The target was a DUF3846 domain-containing protein from Clostridium.

Target sequence: MNVIVVKTNDTYQIVNINNDYRELQNIVGGLIEPVHPTIAYQTEMLLPGTLFIVDEEGLLKEKALNKFGTVLYNGNALNYYPIVGDLILIAETIHMEDFRGLTDEEIDQFKVRLKAFGIKEVSTDGKED

Starting binder: SHMTQFEFNLELLVYLVDLVLDDVELTDDQYDKVMDIKEKAKKAKTVKEVNSLMKDQFAVVFSVFRSA

All structures and binding outcomes here were computed predictions, not laboratory measurements.

The first design made the substitution A68L at the tail of the starting binder, which had no reliably modelled position on the target and so no contacts to go by. In this binder, A68L did not appreciably alter predicted binding. The placement stayed uncertain, and the starting sequence remained the current lead.

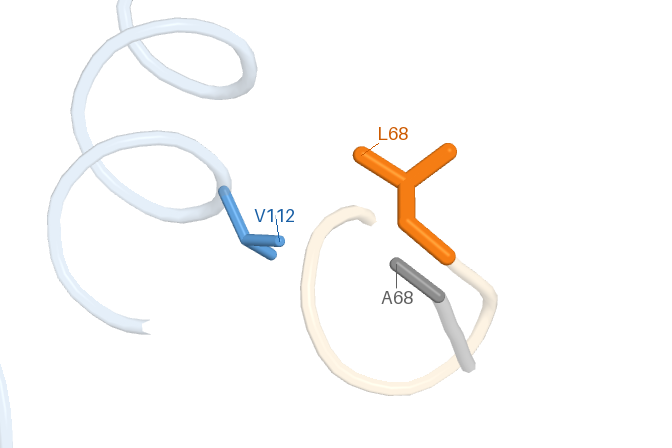
A68L beside target V112, with the old side chain in gray, the new one in orange and the target in blue. Only one of the repeated predictions is pictured each time, with dashes for its possible hydrogen bonds; the description keeps to bonds found in a majority of the models.

Q5A+N51W changed polar residues in the binder's first and third helices, neither with known contacts. The outcome was a predicted loss of binding. This design could not be placed reliably either, so the structure offered no explanation.

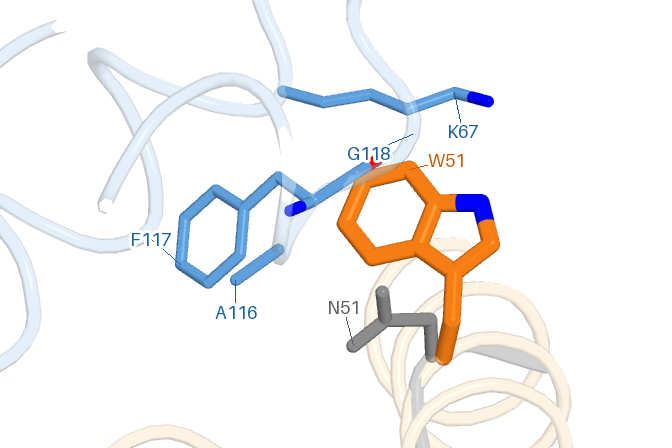
N51W near target K67, A116, F117 and G118, with the old binder laid onto the new pose.

F58L swapped an aromatic ring in the third helix, its contacts likewise unknown, for a smaller branched side chain. Following F58L, the complex showed greatly improved predicted binding, and this design became the current lead. The binder now had a defined position, with L58 nestled against target V71, G75 and F117. Leucine probably fitted a hydrophobic hollow that was too tight for phenylalanine.

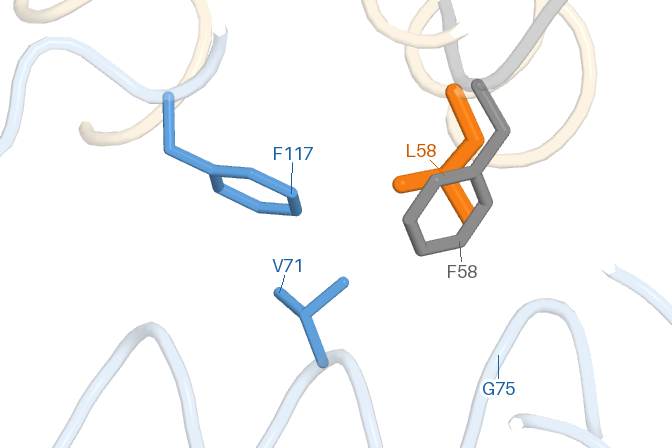
F58L among target V71, G75 and F117.

F62Q+F65I replaced two more rings along that helix. Binder F62 had rested on target T43 and M45, and binder F65 on target M45, V112, R113 and A116. Predicted affinity after the pair stood above that of the current lead, and both were kept. Q62 hydrogen-bonded to the backbone of target T43, I65 retained the old contacts except V112, and binder V61 reached target M45, although binder L12 and L19 lost target V71 and D10, respectively. Less bulk may have let the helix settle better, but neither substitution could be credited alone.

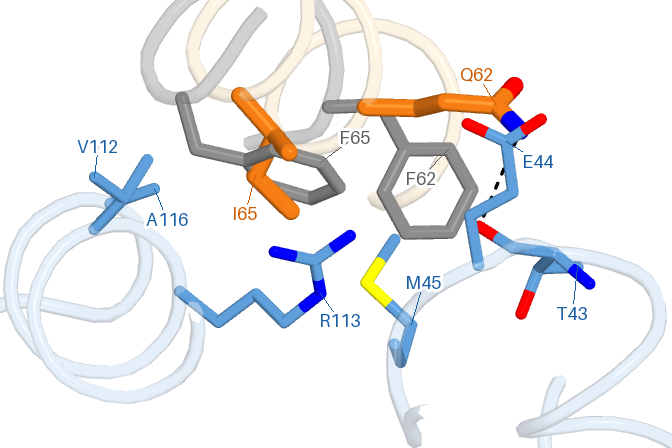
F62Q+F65I with target T43, E44, M45, V112, R113 and A116.

V24D put a negative charge in the loop after the first helix, where valine had touched target A116. In this binder, V24D reduced predicted binding. D24 found no lasting partner, and binder L19, L58 and V61 lost contact with target G118, F117 and A116, respectively. The valine likely helped secure this nonpolar edge, whereas aspartate would favor water.

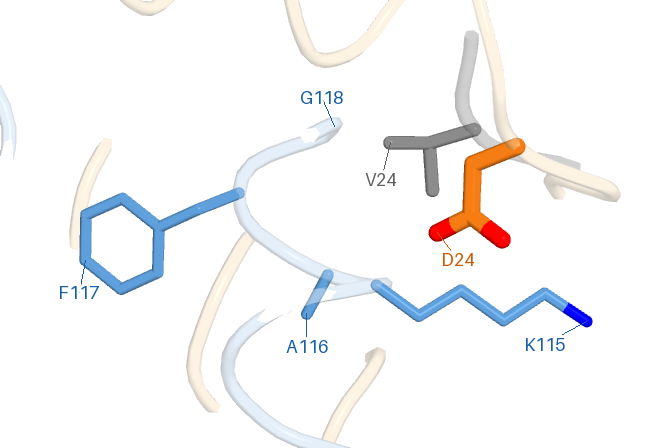
V24D alongside target K115, A116, F117 and G118.

Q5F+N51Y introduced two aromatic side chains. Binder Q5 had touched target N79, while binder N51 had lain against target N76 and hydrogen-bonded to the backbone of A77. The result was a loss of modelled binding. F5 spread over target L78, N79 and Y80, and Y51 over N76, A77 and L78, but the bond to A77 vanished. Target L78 also lost its backbone hydrogen bond with binder N9 and its contact with binder V47. The extra surface apparently did not repay those losses, though the two substitutions were not tested separately.

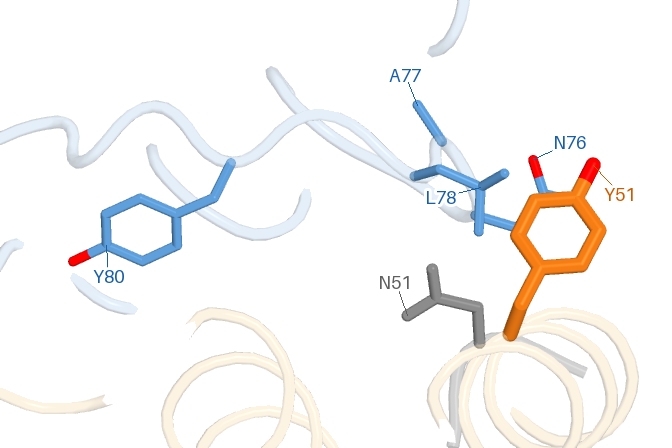
N51Y next to target N76, A77, L78 and Y80.

L12Q+V24Y altered a first-helix leucine that had leaned on target K67, T70 and Y80, together with the loop valine on target A116. Following the pair, the complex showed severely impaired predicted binding. The binder no longer had a dependable placement. Losing a hydrophobic contact at 12, crowding at 24, or both could have been responsible.

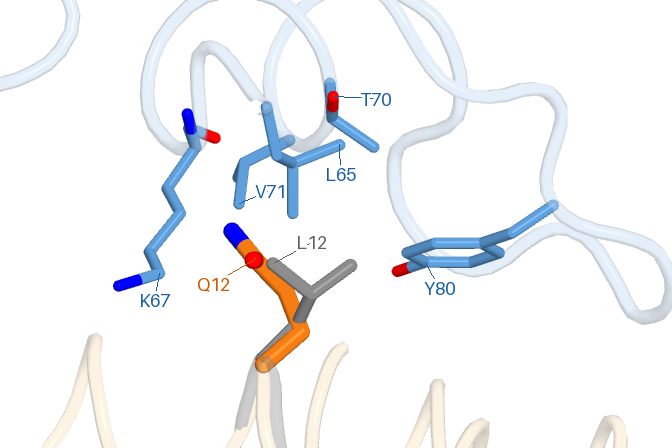
L12Q near target L65, K67, T70, V71 and Y80, with the variant laid onto the earlier design's pose.

A68W enlarged the binder's terminal alanine, which had touched target V112. Computed affinity after A68W stood far below that of the current lead. Yet the tryptophan reached target V112, K115 and A116, and binder L19, V20 and Q62 all picked up contacts. The contacts did not explain the drop, a reminder that touching more of the target need not improve a design.

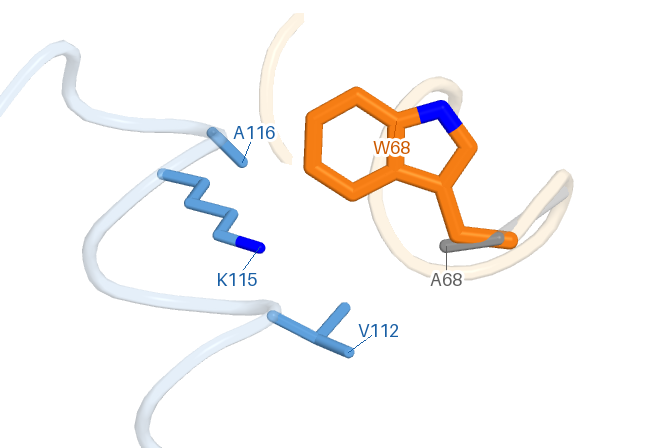
A68W with target V112, K115 and A116.

I65V trimmed one carbon from the third-helix residue lying against target M45, R113 and A116. In this binder, the trim made no real difference to predicted binding and was not kept. V65 held on to target M45 and R113 and traded A116 for V112, while binder V61 lost target M45 and binder N9 lost its bond to target L78. Either branched hydrophobic residue seemed adequate here.

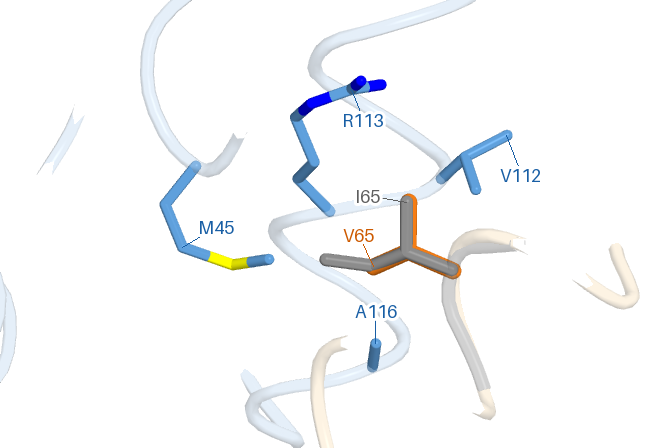
I65V among target M45, V112, R113 and A116.

L12E placed an acid where the binder's leucine had met target K67, T70 and Y80. The outcome was a loss of predicted binding. E12 still touched T70 and Y80, and both it and binder E11 formed salt bridges with target K67. These charge pairs probably could not offset the loss of leucine's nonpolar surface and the cost of drawing a carboxylate partly out of water.

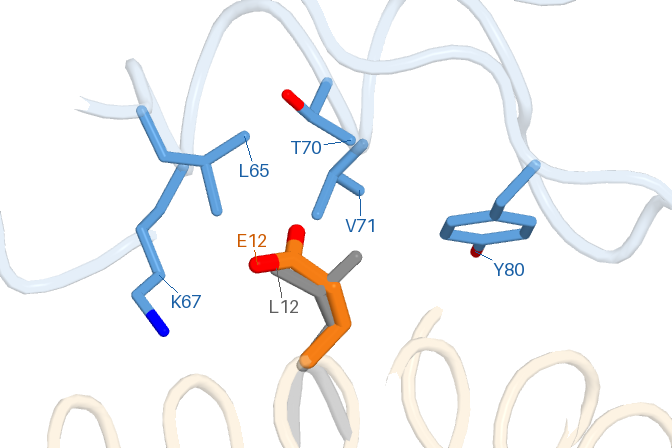
L12E with target L65, K67, T70, V71 and Y80.

V64E brought an acid to the end of the third helix, where valine had rested on target A116. Following V64E, the modelled complex showed impaired binding. E64 still touched A116, and binder Q62 gained target M45, so the likely problem was chemical: alanine's methyl group offered nothing to balance a charge.

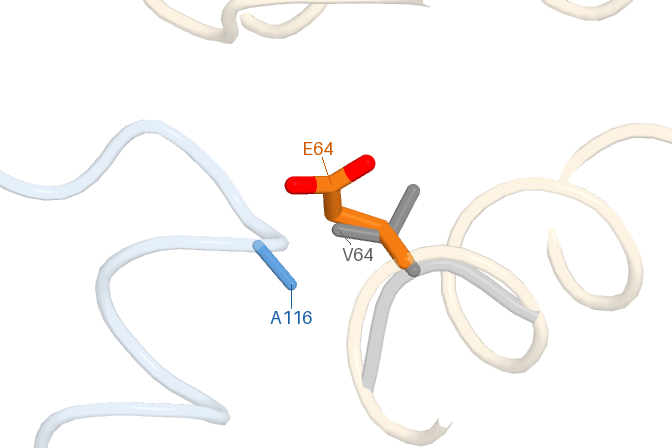
V64E beside target A116.

Q62R replaced the binder glutamine that had hydrogen-bonded to the backbone of target T43. Expected affinity after Q62R stood about level with that of the current lead, so glutamine stayed. Arginine gave up the bond but lay along target T43 and M45, perhaps a roughly even exchange.

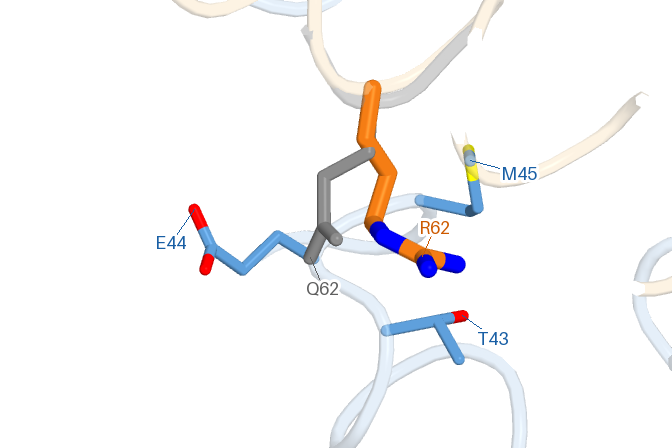
Q62R next to target T43, E44 and M45.

A68N made the binder's tail polar at its point of contact with target V112. In this binder, A68N left predicted binding essentially unchanged and was not adopted. N68 only grazed V112, and binder N9 lost its bond to the backbone of target L78. Neither interaction appeared to be essential.

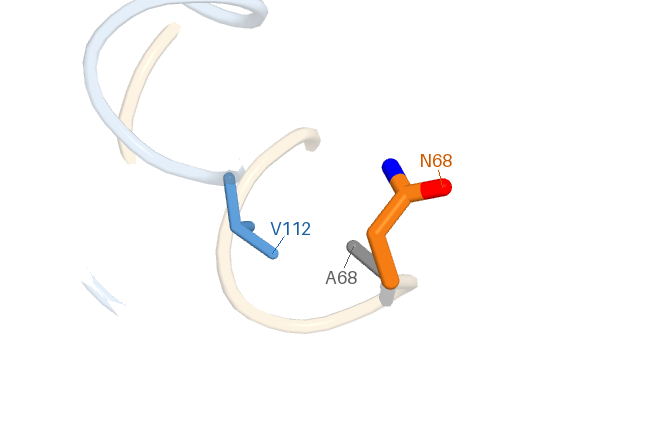
A68N beside target V112.

D23N removed a charge at the end of the first helix, where aspartate had touched target G118 and formed a salt bridge with K120. The outcome was a gain in predicted binding, making this design the current lead. N23 stayed against both residues and replaced the salt bridge with a hydrogen bond to the G118 backbone. Binder L19, M54 and Q62 gained target D10, N76 and M45, respectively, while binder N9 lost its bond to target L78. Unlike a charged aspartate, asparagine can donate a hydrogen bond, which may have been worth more here than the charge pair.

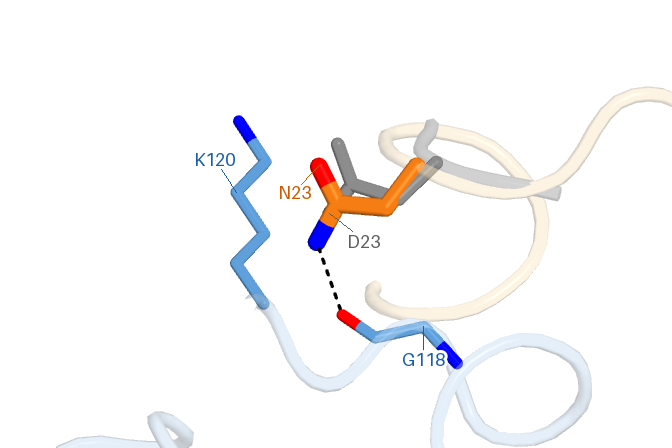
D23N with target G118 and K120.

L12Y tried an aromatic ring in place of the binder leucine on target K67, T70 and Y80. Following L12Y, the complex showed weaker predicted binding. Tyrosine touched target L65, K67, T70 and V71 and hydrogen-bonded to the backbone of K67 and V71, but it left Y80. Binder F8 also lost target T70 and P82, and binder Q5 lost target N79. The larger ring plausibly made its own contacts at the expense of its neighbors.

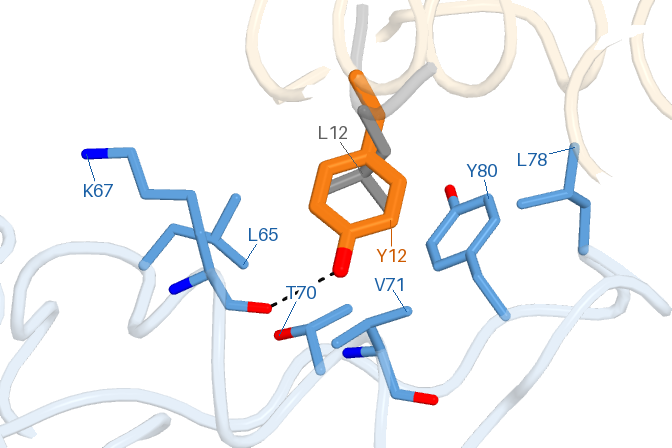
L12Y among target L65, K67, T70, V71, L78 and Y80.

Y15W enlarged a first-helix ring that had hydrogen-bonded to target D10 and lain against D10 and K67. Predicted affinity after Y15W stood above that of the current lead, and the substitution was carried forward. Tryptophan preserved those interactions and extended to target F68 and V71. Binder L58 also touched V71, though binder Q62 lost target M45. The indole probably suited the site because it could still donate a hydrogen bond while covering more hydrophobic surface.

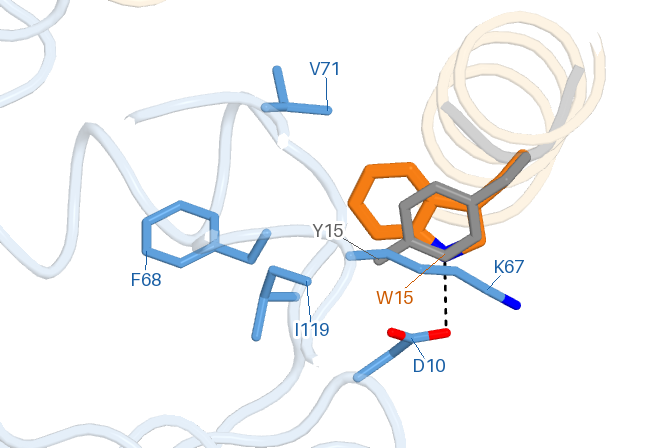
Y15W with target D10, K67, F68, V71 and I119.

T27S+V61I combined a change at a binder loop residue that had no lasting target contact with one at a third-helix valine seated on target M45, A116 and F117. In this binder, the pair did not noticeably alter predicted binding and was not kept. S27 remained unengaged, I61 met the same partners as valine, and binder L58 lost target V71. The site seemed to accept an extra carbon without rewarding it.

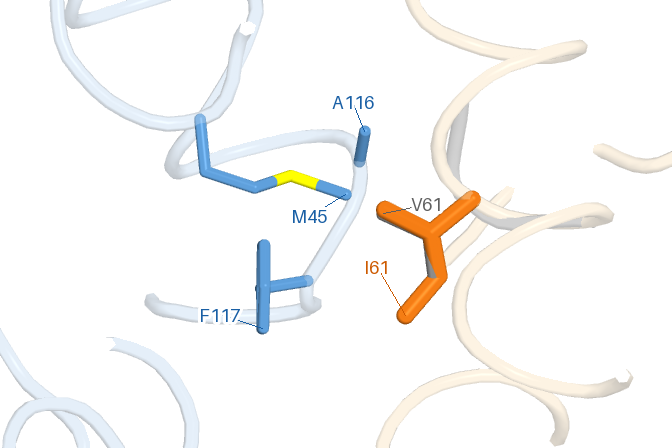
V61I among target M45, A116 and F117.

The best design in the series carried Y15W+D23N+F58L+F62Q+F65I. It was predicted to bind far better than the starting binder, with a confidently modelled interface.

Final binder: SHMTQFEFNLELLVWLVDLVLDNVELTDDQYDKVMDIKEKAKKAKTVKEVNSLMKDQLAVVQSVIRSA

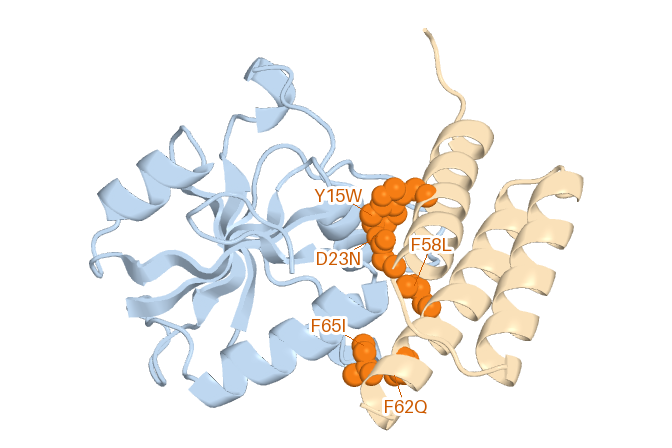
The whole final complex, with the target in pale blue, the binder in pale orange and side chains that differ from the start as orange spheres.

Overall, the predictions favored a binder that laid two helices across the target, with hydrophobic side chains sized to their sites. On the third helix, leucine rather than phenylalanine at 58 mattered most clearly, facing target V71, G75 and F117. Valine or isoleucine suited binder positions 61 and 65 around target M45, and valines at 24 and 64 covered target A116. On the first helix, F8 lay against target T70 and Y80, leucine at 12 outranked both glutamate and tyrosine, and tryptophan at 15 joined a hydrogen bond to target D10 with contact on F68 and V71.

Around that core, the favored design used neutral amides to reach the target's backbone: binder N23 to G118, N51 to A77 and Q62 to T43, although arginine served about as well at 62. The predictions argued against acids at binder positions 12, 23, 24 and 64, even where a salt bridge formed. They also disfavored large rings at 12, 58 and 68, and the aromatic pairs tried at 5 and 51 and at 62 and 65. Added bulk helped only at 15, where it preserved the existing interactions and reached further onto nonpolar surface.